# Mutating a nanobody against a Lactobacillaceae amidase domain protein

The target was an N-acetylmuramoyl-L-alanine amidase domain-containing protein from Lactobacillaceae.

Target sequence: MEYRYGKPEGVVVHETANYNDSISGEINYAMNHYNSAFVHSYVDDSRIINVANTDLKCWGSGGGGNARFVQFEQVEVHSADSFASEVNNAAYYTAYLLNKYGLGVQTEQNGSGTIWSHHNVSQNLVDTDHTDPDGYWTTNANSFFGTGYNMATFTELVEYYYVQF

Starting nanobody, numbered sequentially along the chain: QVQLVESGGGSVQAGGSLRLSCAASGSISKFSFMGWYRQAPGKQRELVAAILAFILKLYADFVKGRFTISRDNAKNTVYLQMNSLKPEDTAVYYCKAKSDFDMEEFEAERYWGQGTQVTVSS

The predicted pose of the binder on its target:
Amino acid sequence: MEYRYGKPEGVVVHETANYNDSISGEINYAMNHYNSAFVHSYVDDSRIINVANTDLKCWGSGGGGNARFVQFEQVEVHSADSFASEVNNAAYYTAYLLNKYGLGVQTEQNGSGTIWSHHNVSQNLVDTDHTDPDGYWTTNANSFFGTGYNMATFTELVEYYYVQF
Amino acid sequence: QVQLVESGGGSVQAGGSLRLSCAASGSISKFSFMGWYRQAPGKQRELVAAILAFILKLYADFVKGRFTISRDNAKNTVYLQMNSLKPEDTAVYYCKAKSDFDMEEFEAERYWGQGTQVTVSS
């Protein structure tokens, strides 16, 4: 199934909202429920695992998001080390995808941009109530490091990696 | 292969300061993730501080305000300035670096230093 204009227009970052599962467990679940929902890739502190061709759309965020975006999940991790590693890997992978498809680096603003959260998609493209990864990032950055981590912080890391390509 | 060369460990009295250094060398010339970890006797290794993408600095709560991570990009070296040291800071300190992902494998290599002892006496 092709994107609405034949290639992706950006990237959507998700998180799995499953505290007690591993990347392997999340992938196994997705493979058993493939007809309901899936994303292109999964990220944890160690790996980026691609489970679907990014040249073709997935169905992870509703019709408007699915028609436009490469999508990946961050698996919930439980230590300062793992969280730091995971947010780094997610930013690197986002930059890689943006470079792969000749897209710039632009956080979603008023329905436009190349980097979207699942929360941004829910607010601006589909009428749903998803808020990920906002709470996952905020809670863990504060708990482990006493700091904030949000879409703006994420985009700064993505920009750094993007200019290295 | 990448080598991480740690230096600056030693013994100090409580309230003292030390500066640890970790220089990366070898075939990989840049690391987008570098960090300091410590392991006290009978405890698990724990993150002390990390620097991501050369710009984002993260600190464990137990060292915040006392330790500072920094990087010299020209030397590919990461530093840990440790001030106001306490006996509970006694540990072996390790440097960690992660290479950039190989685009075909999507798994970054992790490299550890051999560790340097920090001993803080009361």

Every structure and binding outcome here was predicted by computation rather than measured.

## 1. Ser32Thr

With Ser32Thr in CDR1, the binder was predicted to grip the target more tightly than the starting design did. Serine had rested against target Tyr161. Threonine kept that contact, reached target Tyr92, hydrogen-bonded to Asn88 and made a backbone hydrogen bond to Tyr161. Its combination of hydroxyl and methyl groups probably suited this polar and aromatic patch, outweighing some lost CDR3 contacts. This variant became the baseline.

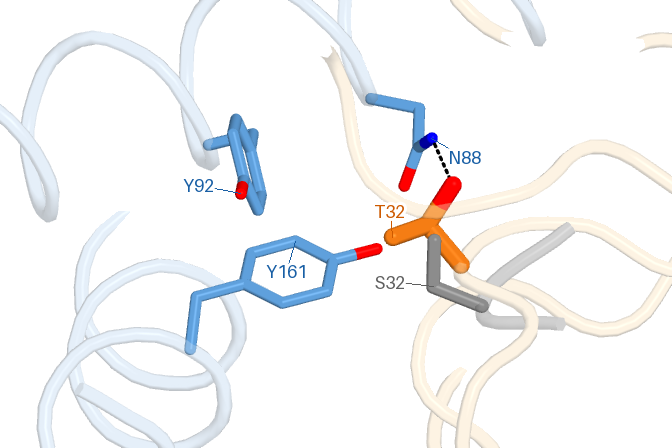
Ser32Thr beside target Asn88, Tyr92 and Tyr161, with the old side chain gray, the new one orange and target residues blue. In every panel, a dashed line is a polar contact in that particular model; a bond that most other predictions lack is treated as absent in the text.

## 2. Ile55Asn + Arg110Asn

Ile55Asn + Arg110Asn greatly weakened predicted binding and was discarded. In the baseline, Ile55 of CDR2 lay against target helix residues Glu156, Leu157 and Tyr160, while Arg110 of CDR3 only grazed target Ser46. The variant could not be placed reliably on the target. Losing the hydrophobic isoleucine seemed the likelier cause, although neither mutation was tested alone.

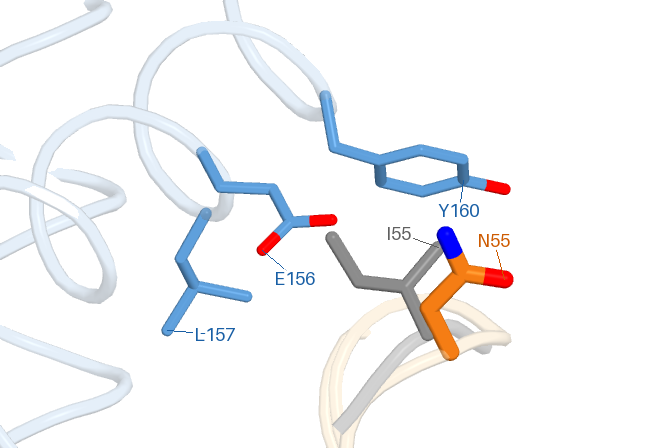
Ile55Asn with target Glu156, Leu157 and Tyr160.

## 3. Leu58Phe

With Leu58Phe introduced in CDR2, the computed affinity held about steady. Leucine had touched target Ala84 and Phe145, and the ring also reached Val87, Thr147 and Tyr149. Meanwhile, binder Leu56 lost contact with target Leu157, so a gain at one position may have been paid for nearby. The baseline kept leucine.

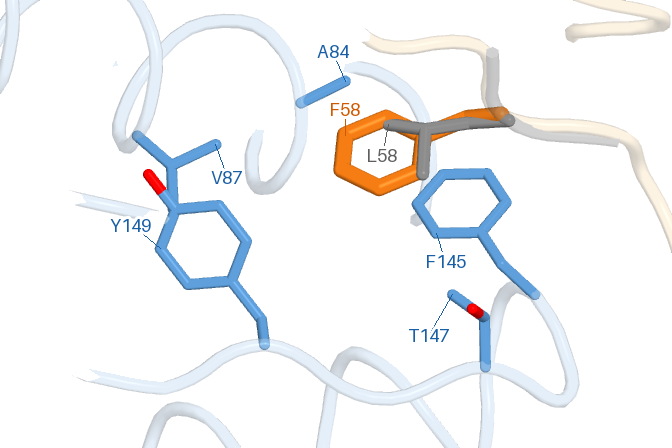
Leu58Phe among target Ala84, Val87, Phe145, Thr147 and Tyr149.

## 4. Asp100Pro

The Asp100Pro variant was predicted to be beneficial and became the baseline. This CDR3 position leaned on target Tyr92 before and after, while binder Lys98 lost a hydrogen bond to target Asn89 and binder Phe106 eased away from target Asn50. The contacts did not explain the gain. Removing a negative charge beside an aromatic ring may have helped.

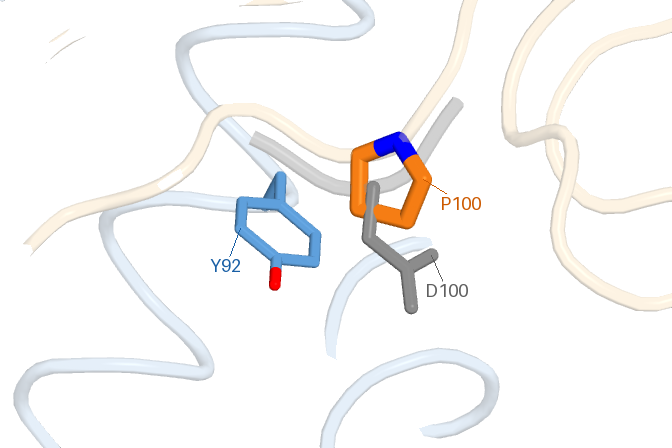
Asp100Pro next to target Tyr92.

## 5. Phe33Trp + Pro100Ser

Once Phe33Trp + Pro100Ser was made, the modelled grip was far looser than the baseline's. Position 33 in CDR1 still met target Ala84, and position 100 still met target Tyr92. Elsewhere, binder Leu47 lost target Asp81, and binder Phe106 replaced Met103 against target Ile48. The bulkier ring or a more flexible loop could have shifted the fit, but their effects could not be separated. Neither mutation was kept.

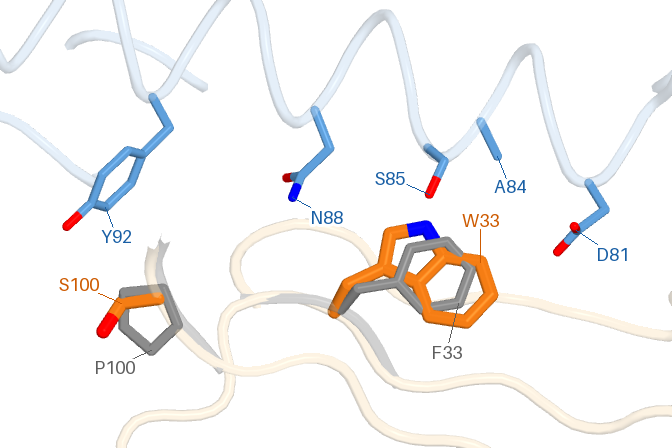
Phe33Trp + Pro100Ser with target Asp81, Ala84, Ser85, Asn88 and Tyr92.

## 6. Leu58Trp

Leu58Trp sharply weakened predicted binding. Tryptophan retained leucine's target partners, Ala84 and Phe145, and added Phe83, Val87, Thr147 and Tyr149, but binder Thr32 came away from target Tyr92. Since phenylalanine had been tolerated, the larger indole probably exceeded the available room. Touching more residues did not mean fitting better, and leucine stayed.

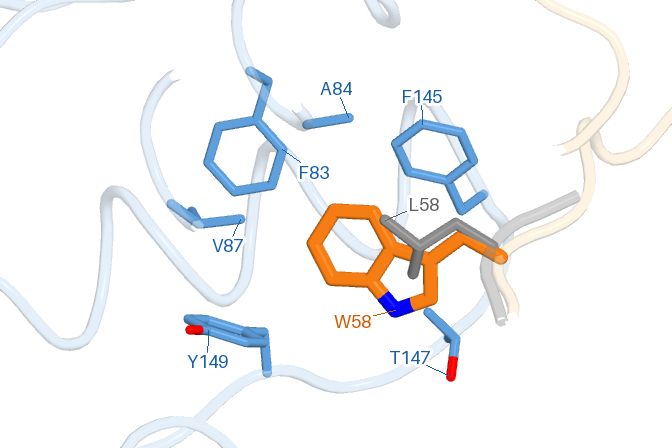
Leu58Trp among target Phe83, Ala84, Val87, Phe145, Thr147 and Tyr149.

## 7. Thr32Ser + Pro100Lys

With Thr32Ser + Pro100Lys introduced, the predicted affinity fell, and the baseline stood. Serine kept hydrogen bonds to target Asn88 and Tyr161 but gave up the Tyr92 contact and a backbone bond to Asn88. Lysine still lay against target Tyr92 and added a hydrogen bond to Gln164. Given the first variant, losing threonine's methyl group was the more plausible cost.

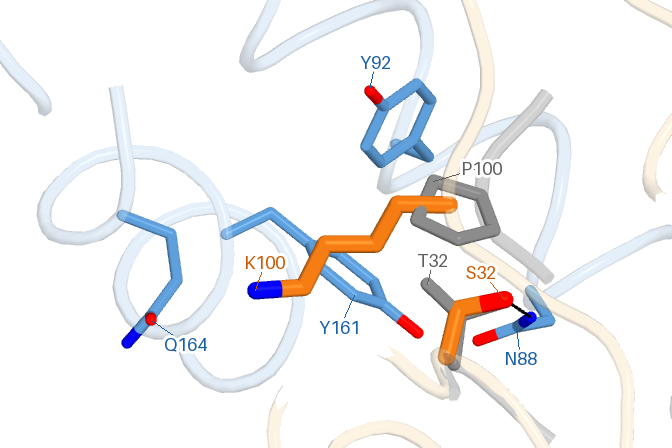
Thr32Ser + Pro100Lys with target Asn88, Tyr92, Tyr161 and Gln164.

## 8. Leu52Phe + Pro100Lys

The computed verdict on Leu52Phe + Pro100Lys was strongly detrimental, and both were dropped. Leu52 of CDR2 had nestled among target helix residues Ala84, Asn88 and Leu157, with binder Pro100 against target Tyr92. No dependable bound arrangement emerged for the variant. Lys100 had been accommodated in the previous model, which suggested that the rigid ring at 52 was too bulky.

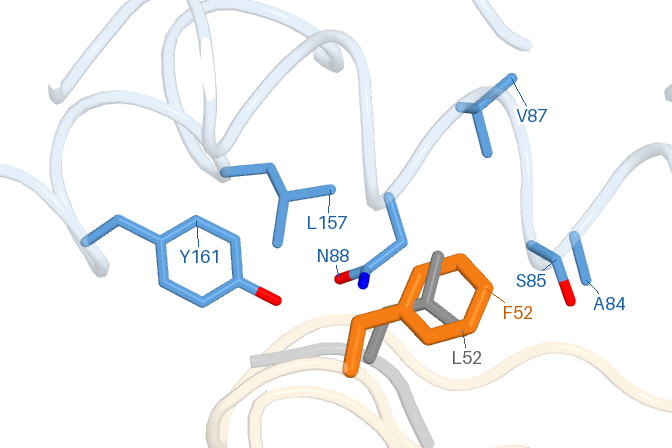
Leu52Phe among target Ala84, Ser85, Val87, Asn88, Leu157 and Tyr161.

## 9. Phe54Gly + Phe106Trp

After Phe54Gly + Phe106Trp, the binder was expected to hold on about as tightly as the baseline. In CDR2, glycine gave up most of phenylalanine's contact with target Tyr160. In CDR3, tryptophan settled against target Ile48 and Tyr93, where phenylalanine had only brushed Ile48 and Asn50. Binder Ala53 gained a backbone hydrogen bond to target Tyr160, while binder Thr32 lost a bond to target Asn88. These changes may have cancelled out or simply mattered little, and the pair was not adopted.

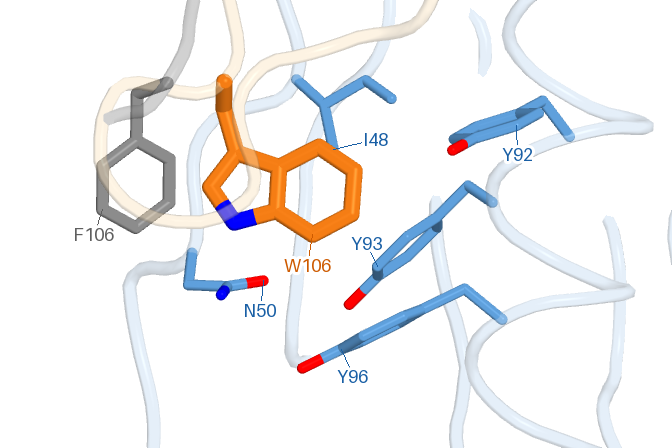
Phe106Trp near target Ile48, Asn50, Tyr92, Tyr93 and Tyr96.

## 10. Phe54Tyr + Leu58Val

Phe54Tyr + Leu58Val severely weakened modelled binding and was set aside. Tyrosine lay on target Tyr160 as phenylalanine had, whereas the shorter valine kept target Phe145 but no longer reached Ala84. That suggested a minimum length for position 58, although the new hydroxyl at 54 could also have contributed.

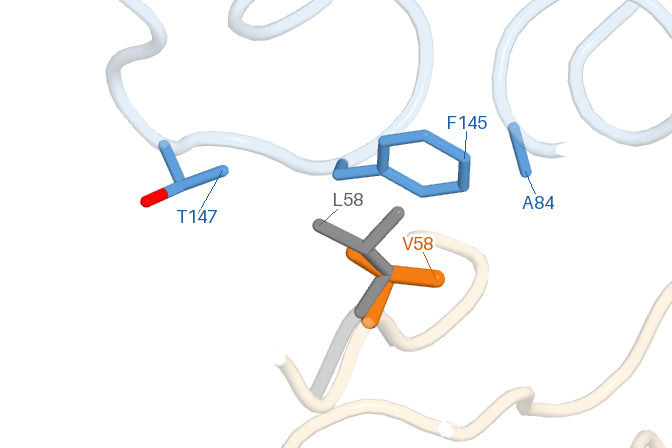
Leu58Val with target Ala84, Phe145 and Thr147.

## 11. Phe54Asp + Met103Phe

With Phe54Asp + Met103Phe in place, the predicted affinity rose, and both entered the baseline. Aspartate preserved the contact with target Tyr160, so position 54 did not require a ring. In CDR3, Phe103 kept methionine's target partners, Ile48, Tyr93 and Tyr96, and added Tyr92, while binder Phe106 settled onto target Asn50. An aromatic side chain plausibly suited this cluster of tyrosines, but the gain could be credited only to the pair.

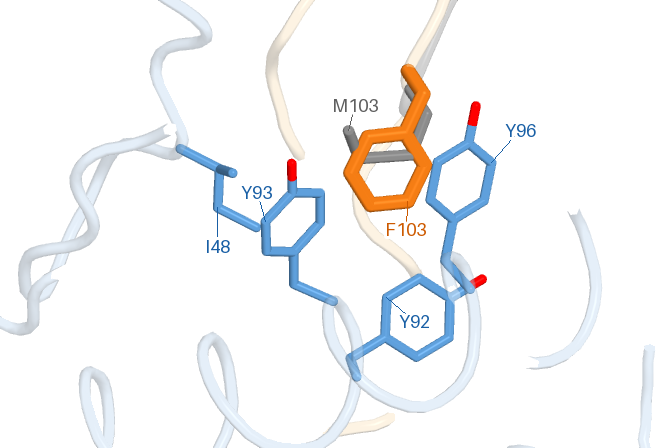
Met103Phe among target Ile48, Tyr92, Tyr93 and Tyr96.

## 12. Ala53Val + Lys96Tyr

The Ala53Val + Lys96Tyr variant was computed to be highly detrimental and was not retained. In CDR2, valine still touched target Tyr160 but lost alanine's packing and backbone hydrogen bond with Tyr161. In CDR3, tyrosine left only a glancing contact where lysine had formed a salt bridge with target Asp81. Crowding at 53, the missing charge at 96, or both could have been responsible.

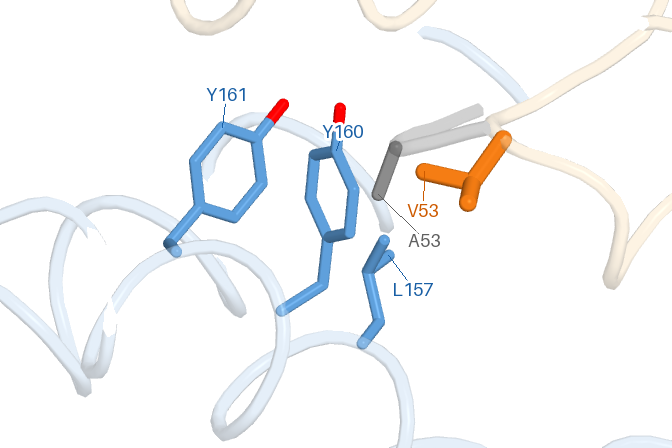
Ala53Val beside target Leu157, Tyr160 and Tyr161.

## 13. Lys96Ile

Once Lys96Ile was made, the predicted grip was far looser, so lysine remained. Isoleucine found no lasting target partner, and the salt bridge from this position vanished, as did binder Leu47's contact with target Asp81 and binder Ala53's backbone bond to target Tyr161. Binder Lys98 paired with Asp81 instead, without rescuing the variant. The placement of the positive charge therefore seemed to matter.

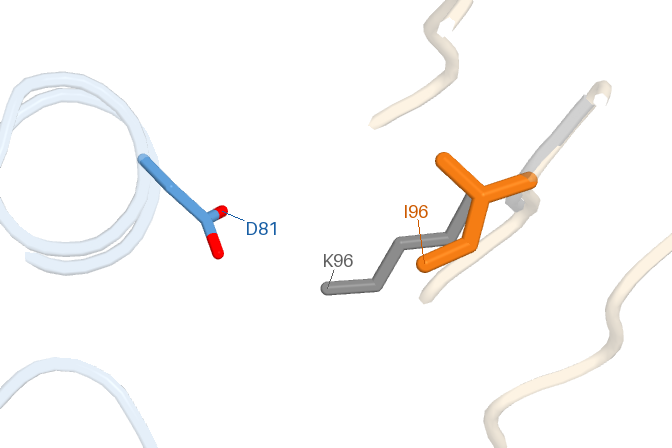
Lys96Ile opposite target Asp81.

## 14. Ile55Tyr + Pro100Asn

Ile55Tyr + Pro100Asn greatly weakened computed binding, leaving the baseline unchanged. Tyrosine kept target Leu157 and Tyr160 and hydrogen-bonded to the Leu157 backbone, but lost Glu156. Nearby, binder Leu52 lost target Leu157, and binder Ala53 lost its backbone bond to target Tyr161. Asparagine touched target Tyr92 as proline had. The large ring may have displaced CDR2, though a cost from asparagine could not be excluded.

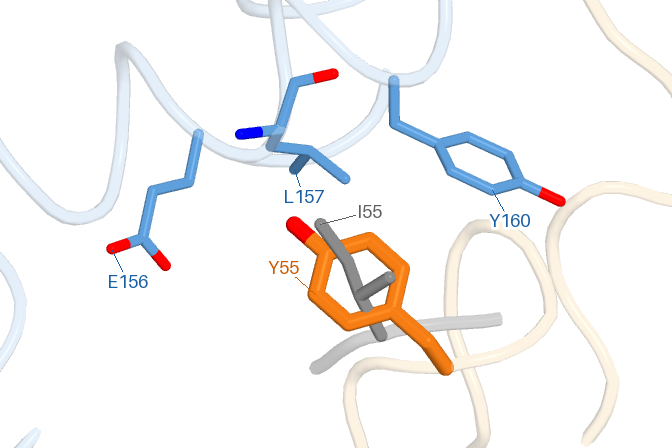
Ile55Tyr with target Glu156, Leu157 and Tyr160.

## 15. Lys98Thr + Pro100Lys

With Lys98Thr + Pro100Lys introduced in CDR3, the expected affinity rose, and both were kept. Lys98 had hydrogen-bonded to the backbone of target Asp45, whereas threonine made no persistent contact. Lys100 maintained the packing against target Tyr92 and bonded to Gln164, and binder Arg110 gained a hydrogen bond to the backbone of target Ser46. Lysine's long hydrocarbon stem and charged tip may have been better used at 100, although neither mutation was isolated.

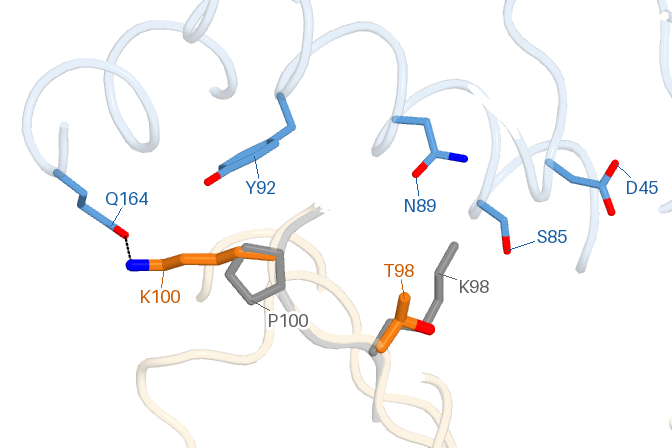
Lys98Thr + Pro100Lys with target Asp45, Ser85, Asn89, Tyr92 and Gln164.

## The final design and what the target favored

The best design carried Ser32Thr + Phe54Asp + Lys98Thr + Asp100Lys + Met103Phe and was predicted to bind far better than the starting nanobody.

Final sequence: QVQLVESGGGSVQAGGSLRLSCAASGSISKFTFMGWYRQAPGKQRELVAAILADILKLYADFVKGRFTISRDNAKNTVYLQMNSLKPEDTAVYYCKATSKFDFEEFEAERYWGQGTQVTVSS

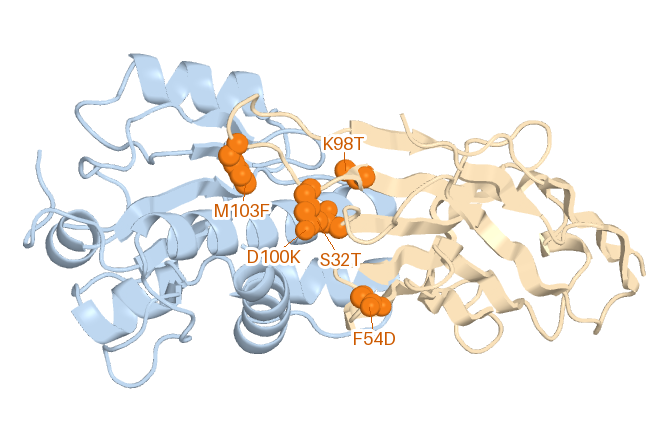
The final complex, with the target pale blue, the binder pale orange and side chains that differ from the start as orange spheres.

The predictions favored a closely fitted hydrophobic CDR2, with binder Leu52, Ala53, Ile55 and Leu56 against the target helix bearing Leu157, Tyr160 and Tyr161. Binder position 58 suited leucine or phenylalanine beside target Ala84 and Phe145. Single mutations supported threonine at 32, bonding to target Asn88, and lysine at 96, pairing with target Asp81. Paired mutations suggested phenylalanine at 103 among the target's tyrosines, alongside binder Asp54, and lysine at 100 reaching target Gln164, alongside binder Thr98.

The predictions most clearly disfavored tryptophan at 58 and removing the charge at 96. On weaker evidence from pairs, they also argued against extra bulk at 33, 52 or 53, asparagine or tyrosine at 55, and valine at 58. Overall, they favored side chains sized to their sites over those that simply touched more of the target.